Recognition of an ATP synthase delta subunit by an antibody Fv

The site on the delta subunit of Pseudobacteroides ATP synthase posed a problem of mixed chemistry. Its helices and adjoining loops set acidic and basic side chains beside hydrophobic ones, and polar groups that give up water at an interface generally need new partners. All structures and binding effects described here were computed, not measured, and may be mistaken.

Target sequence: MPLIDKRYAEALVEIADNANAIDEFQHELVEIIGIYKDQQDFRLFLNNPEVKIDTKKETLKSIFSKDLRPEILNFLLLLLDKDRIKHLPGINDEFIKLADIKRNTLNMTIISAAELDELQITKIKEKYGKLYSATSVKASVEIDQSLIGGVKVKIGDKVIDGSVKGRLESIKELLG

Starting antibody: VH: EVQLQQSGPELVKPGASVKMSCKASGYIHPRGYMHWVKQKPGQGLEWIGYIRPYDGEIKYNEKFKGKATLTSDKSSSTAYMELSSLTSEDSAVYYCAREFLSVYWGQGTLVTVSA VL: DIVMTQSPATLSVTPGDRVSLSCRASQSVLLQLHWYRQKSHESPRLLIKYAILRESGIPSRFSGSGSGSDFTLSINSVEPEDVGVYYCQNLLIVPYTFGSGTKLEIK

The predicted pose of the binder on its target:
């Protein structure tokens, strides 16, 4: 059922995101799904209740341990333990959806002269999320009293400087 | 699907060195292996070694240590093999092959060592 | 070094025949064995990976079996396009040795 598929995919996407390897995980899953779908005898073997679980696990390890990330191989072994290997295609479909959401996440650093409350942080996140057409926003907050006032926002290589210090530096540069 | 394009044929003198290339295109899994294989005319296949571009791990067939040097350039998706101190025994076709769950072969580079 | 012994060295067949090619490893390679076909003046082509898995795009008349040290490539109805030299390769134990090959011919 799709709910089960989604839960396994969510767990795997979080592991992939934490390893900064979403694209690699996705590619490995696609390759495994190709083998699973194309190799009828292998698929029947993995789903055969008369085959001992340890035999199935040894077979997966013998084939995949050289090439796959340990996290992906361990995930397949977990699916065997839970008798859920047949859910692989559905899990892959959900992984792709969730991976796409993660890729469309705006990451920003908010640098402020003073502490910001949650409402202020939320408004900044909404502003830049809308501006960049992101599906979600992650923000970290840093305090830098040398800004004197206002905020500076970093997004990748770009800096959007709304600080008092930034305005003073701009005036100084014009007088040069 | 991966495609491998190898550099063109080489005619070289004994004692010289040659460096050949293998450029991968299409999707290139970062954890894959790039293998090199020798085939003398009318003979079988002989494994030379691999380089793994992900972490730079290299393994050689002991027979080819000192003869072959494997390197790679991740930014151009190109692997290289240099053969040194060439003799007539080094005249062969040299294949690159990329391995990740499947294996894709280049078209081969002919090396001819002739006085 | 691991030795990969292929037999027969040459196999002459009629189209439609069922054939079996043997590969024996001098020590266990588990399932880490690939089968290739090389046609004249071409690069090798992967047929069977990990002893038992057919590569994408390979006709279903090809199948692989075995594990450990004894392996078989089967063609259940040989076609003229199957002419070439068939190699097995160890992928468990460095050096990743190839077998000497089996040449498949049509009578």
């Amino acid at each position: 059922m799709p709910l089960i598929d989604k839960r396994y995919a969510e767990a795997l996407v979080e592991i992939a995101d934490n390893a900064n390897a979403i694209d690699e995980f996705q590619h490995e899953l696609v390759e495994i799904i190709g083998i699973y779908k194309d190799q009828q005898d292998f698929r029947l073997f993995l789903n055969n209740p008369e085959v001992k679980i340890d035999t199935k696990k040894e077979t997966l390890k013998s084939i995949f341990s050289k090439d796959l990330r340990p996290e992906i191989l361990n995930f397949l072994l977990l699916l065997l333990d839970k008798d859920r290997i047949k859910h692989l295609p559905g899990i892959n479909d959900e992984f792709i959806k969730l991976a796409d959401i993660k890729r469309n996440t705006l990451n920003m650093t908010i640098i402020s002269a003073a502490e910001l409350d949650e409402l202020q942080i939320t408004k900044i996140k909404e502003k830049y999320g809308k501006l960049y057409s992101a599906t979600s926003v992650k923000a970290s907050v840093e305090i830098d009293q040398s800004l004197i006032g206002g905020v500076k926002v970093k997004i990748g290589d770009k800096v959007i400087d709304g600080s008092v210090k930034g305005r003073l530096e701009s005036i100084k540069e014009l007088l040069g | 699907e991966v495609q491998l394009q190898q550099s063109g044929p080489e005619l070289v003198k004994p004692g010289a060195s040659v460096k050949m290339s293998c450029k991968a295109s299409g999707y290139i899994h970062p954890r894959g292996y790039m293998h090199w294989v020798k085939q003398k005319p009318g003979q079988g296949l002989e494994w030379i070694g691999y380089i793994r571009p992900y972490d730079g791990e290299i393994k050689y067939n002991e027979k080819f240590k000192g003869k072959a040097t494997l390197t790679s350039d991740k930014s151009s998706s190109t692997a290289y093999m240099e053969l040194s101190s060439l003799t007539s025994e080094d005249s062969a076709v040299y294949y690159c092959a990329r391995e990740f769950l499947s294996v894709y072969w280049g078209q081969g580079t002919l090396v001819t060592v002739s006085a | 070094d691991i030795v990969m012994t292929q037999s027969p060295a040459t196999l002459s067949v009629t189209p439609g025949d069922r054939v079996s090619l043997s590969c024996r490893a001098s020590q266990s390679v588990l399932l880490q064995l690939h089968w290739y076909r090389q046609k004249s003046h071409e690069s090798p082509r992967l047929l069977i990976k990990y002893a038992i898995l057919r590569e994408s795009g390979i006709p279903s008349r090809f199948s692989g079996s075995g594990s450990g040290s004894d392996f078989t490539l089967s063609i259940n109805s040989v076609e003229p396009e199957d002419v070439g030299v068939y190699y097995c390769q160890n992928l468990l134990i460095v050096p990743y040795t190839f077998g000497s090959g089996t040449k498949l011919e049509i009578k």

Heavy-chain and light-chain residues carry the prefixes H: and L:, numbered sequentially along each chain; target residues have no prefix. Each mutant was compared with the parent, the best design up to that point.

1. With aspartate in place of L:Tyr50 and asparagine in place of L:Arg54, both in CDR-L2, the mutant ranked below the parent in predicted binding. L:Asp50 still lay against Ile63 but lost the tyrosine's hydrogen bond to Asp67, while L:Asn54 preserved the backbone bond to Gln39. A carboxylate near Asp67 was a plausible liability, although the substitutions were not tested separately.

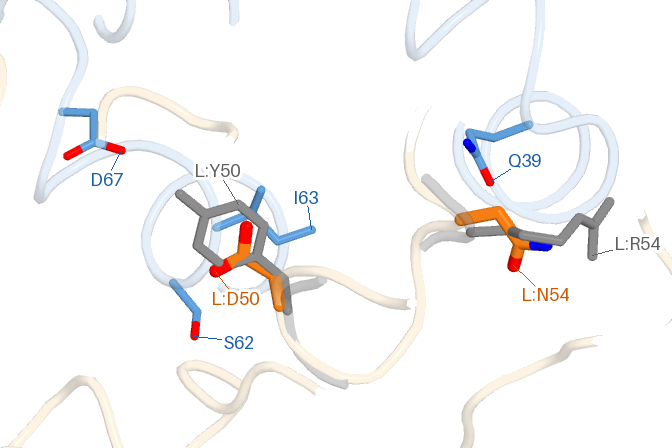
Aspartate for L:Tyr50 and asparagine for L:Arg54 near Gln39, Ser62, Ile63 and Asp67, with old side chains gray, new ones orange and target residues blue. Only one of the repeated predictions is pictured each time, with dashes for its possible hydrogen bonds; a bond that most other predictions lack is treated as absent in the text.

2. Glutamate in place of L:Leu53, in CDR-L2, was predicted to be highly detrimental. The leucine had rested against Gln39, Phe42 and Ile63, and the mutant could not be placed reliably on the target. This largely nonpolar patch probably offered little compensation for desolvating a charge.

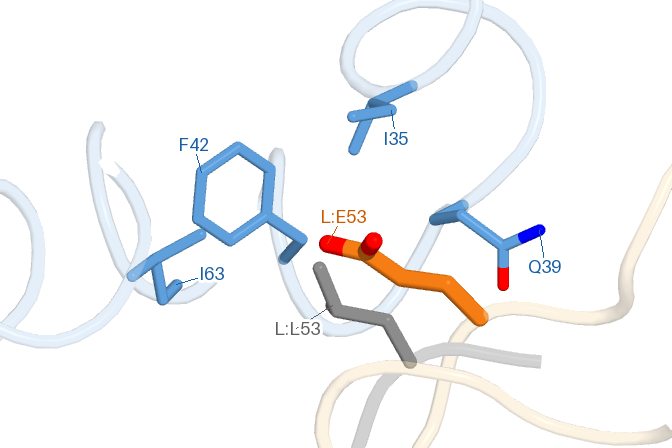
Glutamate for L:Leu53, with Ile35, Gln39, Phe42 and Ile63.

3. Glycine in place of L:Leu53 was expected to weaken binding greatly. Again no dependable complex emerged. Since glycine brought no charge, the loss of the leucine's hydrophobic bulk against Phe42 and Ile63 offered an explanation common to both mutants.

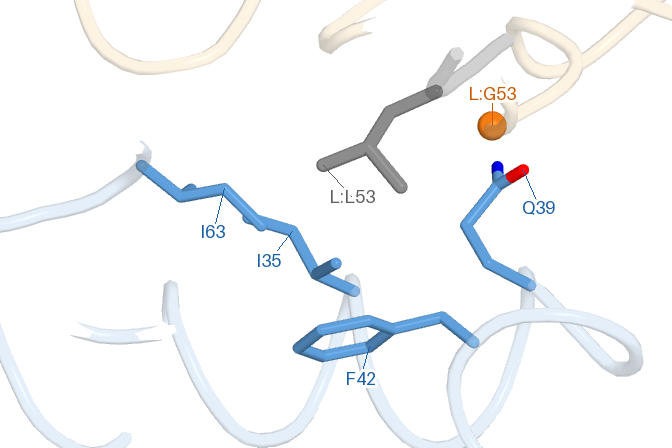
Glycine for L:Leu53, with Ile35, Gln39, Phe42 and Ile63.

4. With valine in place of H:His29 (CDR-H1) and tyrosine in place of H:Phe100 (CDR-H3), predicted binding stood roughly level with the parent's. The valine retained contact with His27 but lost the histidine's packing and hydrogen bond with Glu28. The tyrosine kept the phenylalanine's contacts with His27, Glu28 and Asp67 and formed its own hydrogen bond to Glu28, perhaps offsetting the loss. A backbone bond from L:Leu91 to Lys66 also appeared. The parent was retained.

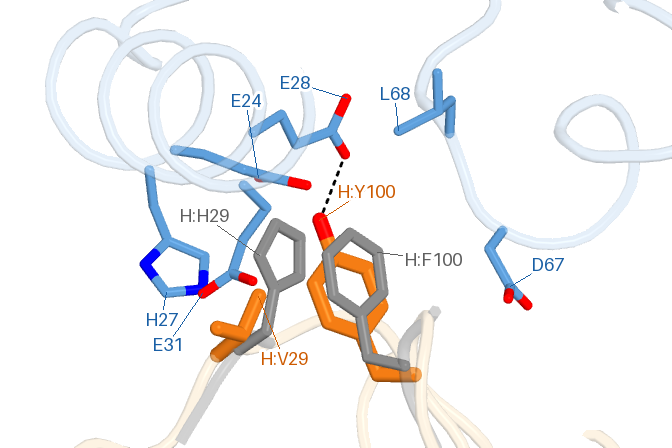
Valine for H:His29 and tyrosine for H:Phe100, with Glu24, His27, Glu28 and Asp67.

5. The mutant with phenylalanine in place of H:Tyr27 (CDR-H1) and histidine in place of L:Gln32 (CDR-L1) ranked far below the parent in modelled binding. The tyrosine had lain against His27, and the glutamine had hydrogen-bonded to the Ser62 backbone. A rigid imidazole might not have reproduced that bond, but the mutant's placement was too uncertain to tell, and neither substitution could be blamed alone.

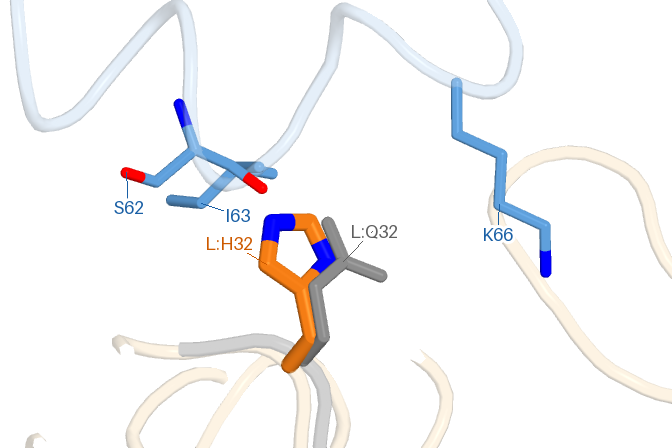
Histidine for L:Gln32, overlaid on the parent's pose, with Ser62, Ile63 and Lys66.

6. Asparagine in place of H:Tyr33 (CDR-H1), together with glycine in place of H:Ser102 (CDR-H3), was predicted to be beneficial. The tyrosine's packing against Lys66 disappeared, and neither new residue, nor the old serine, touched the target consistently. L:Leu91 gained a backbone hydrogen bond to Lys66, while H:Leu101 lost one to Asp67. These contacts did not readily explain the gain. The mutant became the parent.

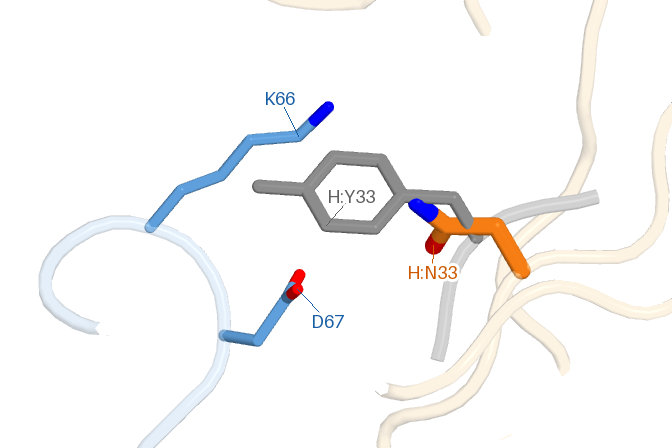
Asparagine for H:Tyr33, with Lys66 and Asp67.

7. Arginine in place of H:Tyr54, in CDR-H2, was expected to leave binding essentially unchanged. Whereas the tyrosine had made no lasting contact, the arginine formed a salt bridge with Glu24 and approached the like charge of Arg69. H:Arg31 gave up those same interactions, instead packing against Arg69 and bonding to the backbones of Asp67 and Leu68. One arginine had apparently just relieved another, and the substitution was not kept.

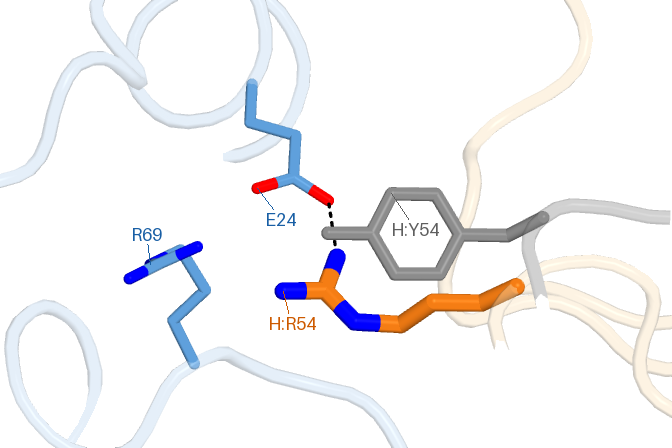
Arginine for H:Tyr54, with Glu24 and Arg69.

8. With tyrosine in place of L:Leu91, in CDR-L3, the mutant likely ranked alongside the parent as a binder. The backbone hydrogen bond to Lys66 survived, and the ring added packing against that lysine. H:Leu101 regained its bond to Asp67 and H:Arg31 packed against Arg69, but the salt bridge between H:Glu99 and Lys66 was lost. Gains and loss may have cancelled, and the parent stood.

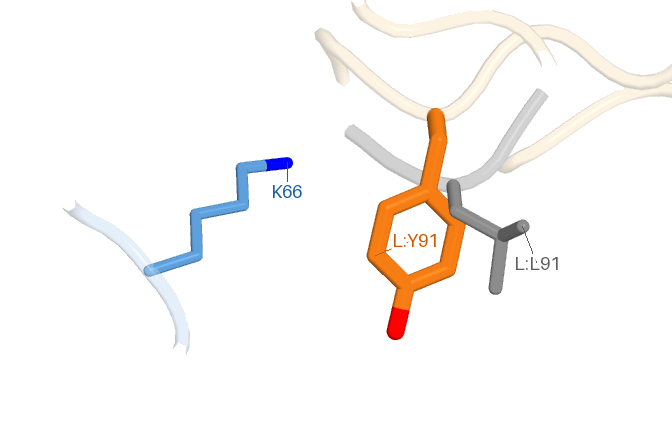
Tyrosine for L:Leu91, with Lys66.

9. Carrying glutamine in place of L:Leu53 and glycine in place of L:Ser56, both in CDR-L2, the mutant ranked far lower than the parent in predicted binding. It yielded no trustworthy arrangement on the target. The leucine had covered Ile35, Gln39, Phe42 and Ile63, whereas the serine had only grazed Asp38. Although not isolated here, loss of the leucine was the likelier cause, given the glutamate and glycine results at that position.

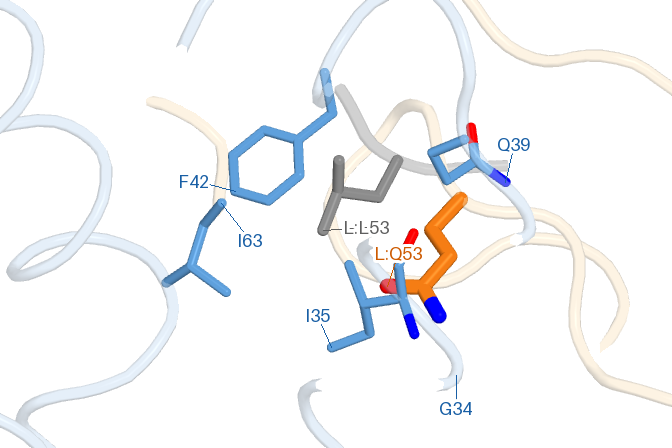
Glutamine for L:Leu53, with Ile35, Gln39, Phe42 and Ile63.

10. Aspartate in place of H:Arg31 (CDR-H1), combined with tyrosine in place of L:Ile52 (CDR-L2), was computed to be strongly detrimental. The arginine's packing and salt bridge with Glu24 vanished, and the aspartate only brushed Lys66 and Asp67. The tyrosine lay against Phe42, where the isoleucine had scarcely reached Ile63, and H:Leu101 recovered its bond to Asp67. Charge reversal beside an acidic surface seemed the probable cost, though the bulkier tyrosine may have contributed.

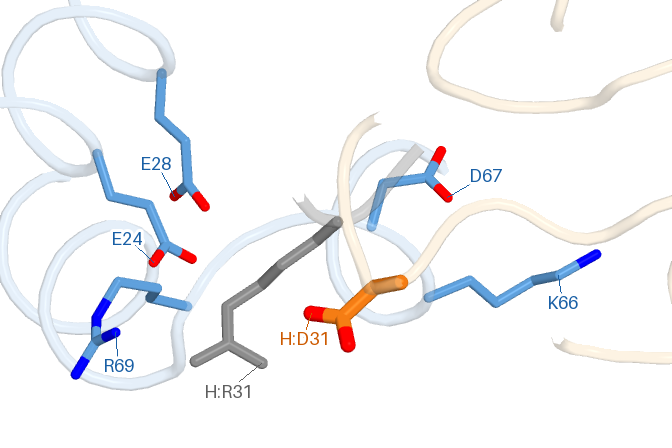
Aspartate for H:Arg31, with Glu24, Glu28, Lys66, Asp67 and Arg69.

11. Tyrosine in place of H:Phe100, with aspartate in place of the framework residue L:Lys49, was expected to weaken binding. The ring at position 100 lost His27 and Glu28, keeping only Asp67, and the aspartate did not maintain the lysine's packing against Ile35. Because H:Tyr100 had kept its contacts in mutant 4, suspicion fell on the short, acidic L:Asp49, although the two backgrounds differed.

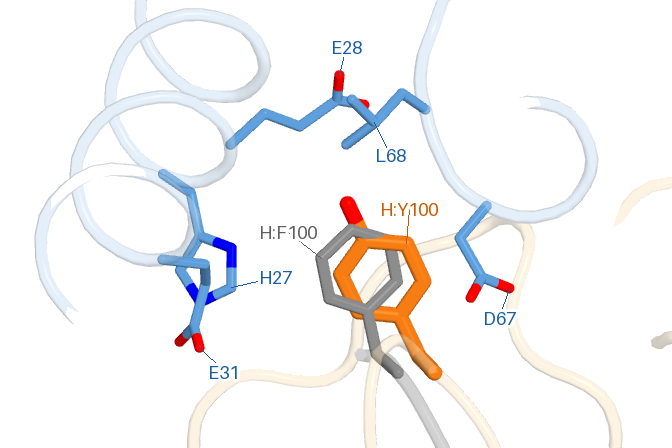
Tyrosine for H:Phe100, with His27, Glu28 and Asp67.

12. With valine in place of H:Tyr27 and lysine in place of L:Tyr50, the mutant was predicted to rank above the parent as a binder. The valine kept only marginal contact with His27. The lysine preserved packing against Ile63 and replaced the tyrosine's hydrogen bond to Asp67 with a salt bridge. Together with the aspartate of mutant 1, this suggested that charge complementarity mattered at position 50, though neither mutant isolated it. Both substitutions passed into the new parent.

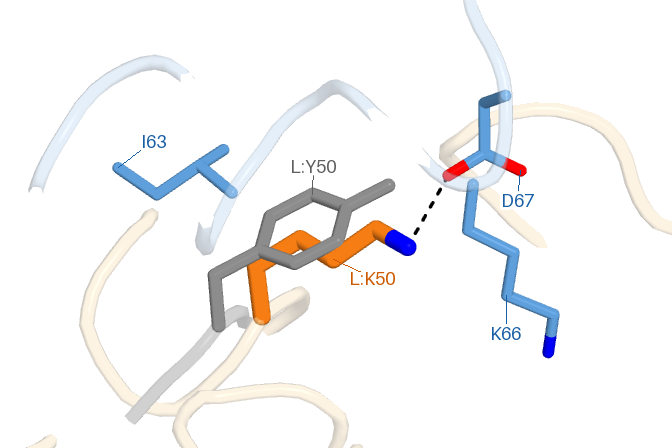
Lysine for L:Tyr50, with Ile63, Lys66 and Asp67.

13. The mutant with isoleucine in place of H:Leu101, in CDR-H3, ranked about equally with the parent in computed binding. Contact with Phe64 and Asp67 persisted, while that with Glu31 was lost. Either aliphatic isomer apparently served here, and the leucine was retained.

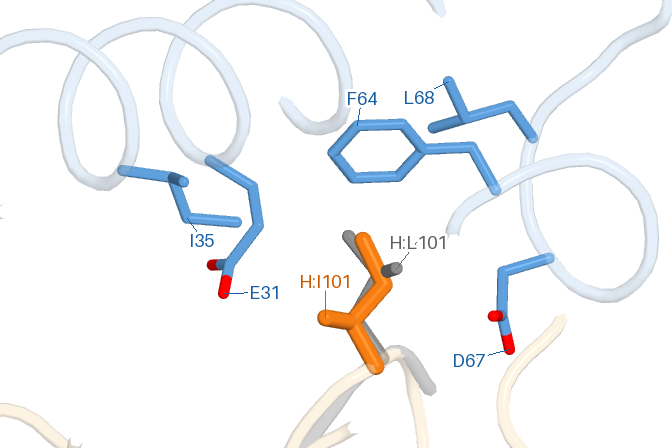
Isoleucine for H:Leu101, with Glu31, Phe64 and Asp67.

14. Tryptophan in place of H:Phe100 was predicted to be beneficial. In this parent the phenylalanine packed against Glu28 and Asp67; the indole also reached His27, Glu31 and Leu68 and hydrogen-bonded to the Asp67 backbone. Its broader face and ring NH probably outweighed the contacts lost between H:Leu101 and Glu31 and between L:Leu53 and Gln39. The substitution was kept.

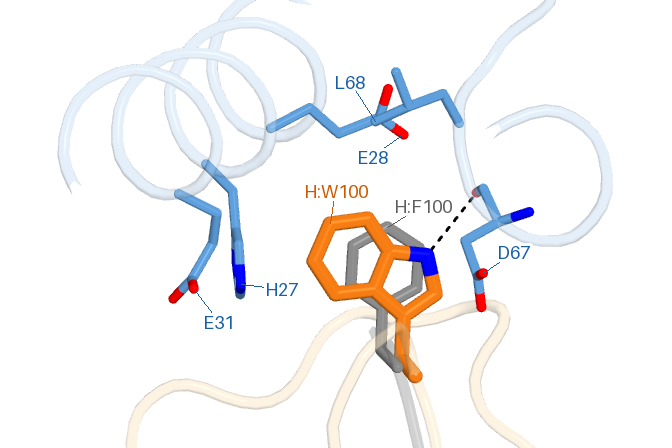
Tryptophan for H:Phe100, with His27, Glu28, Glu31, Asp67 and Leu68.

Mutant 14 was the best design overall, differing from the start by H:Val27, H:Asn33, H:Trp100, H:Gly102 and L:Lys50. Its predicted binding was far better than the starting antibody's, and its interface was modelled with confidence.

Final antibody: VH: EVQLQQSGPELVKPGASVKMSCKASGVIHPRGNMHWVKQKPGQGLEWIGYIRPYDGEIKYNEKFKGKATLTSDKSSSTAYMELSSLTSEDSAVYYCAREWLGVYWGQGTLVTVSA VL: DIVMTQSPATLSVTPGDRVSLSCRASQSVLLQLHWYRQKSHESPRLLIKKAILRESGIPSRFSGSGSGSDFTLSINSVEPEDVGVYYCQNLLIVPYTFGSGTKLEIK

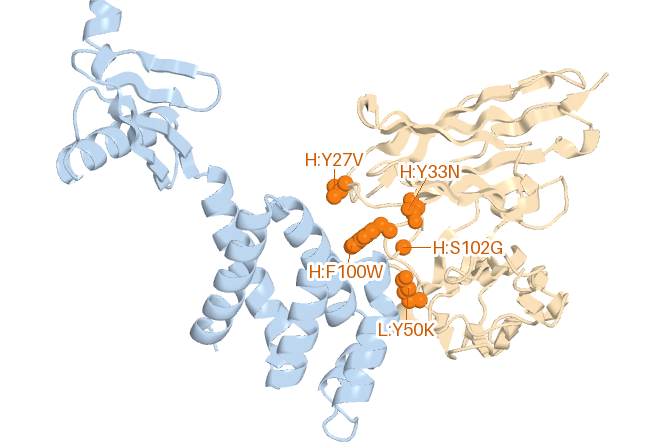
The final complex, with the target pale blue, the antibody pale orange and the side chains that differ from the start as orange spheres.

For this target, the predictions favored hydrophobic anchors flanked by complementary charges. The clearest preferences were leucine at L:53, against Ile35 and Phe42, and tryptophan at H:100, spanning His27 to Leu68 and bonding to the Asp67 backbone. At H:101, either leucine or isoleucine suited Phe64. Evidence from paired substitutions also favored lysine at L:50 for Asp67, arginine at H:31 for Glu24, the long lysine chain at L:49 against Ile35, and glutamine at L:32 for the Ser62 backbone. Supporting contacts joined H:His29 to Glu28, H:Glu99 to Lys66 and L:Leu31 to Ile63, with backbone bonds from L:54 to Gln39 and L:91 to Lys66. The predictions argued against a polar residue or glycine at L:53 and, less certainly, against aspartate at H:31, L:49 or L:50. New contacts that merely displaced existing ones brought no predicted advantage.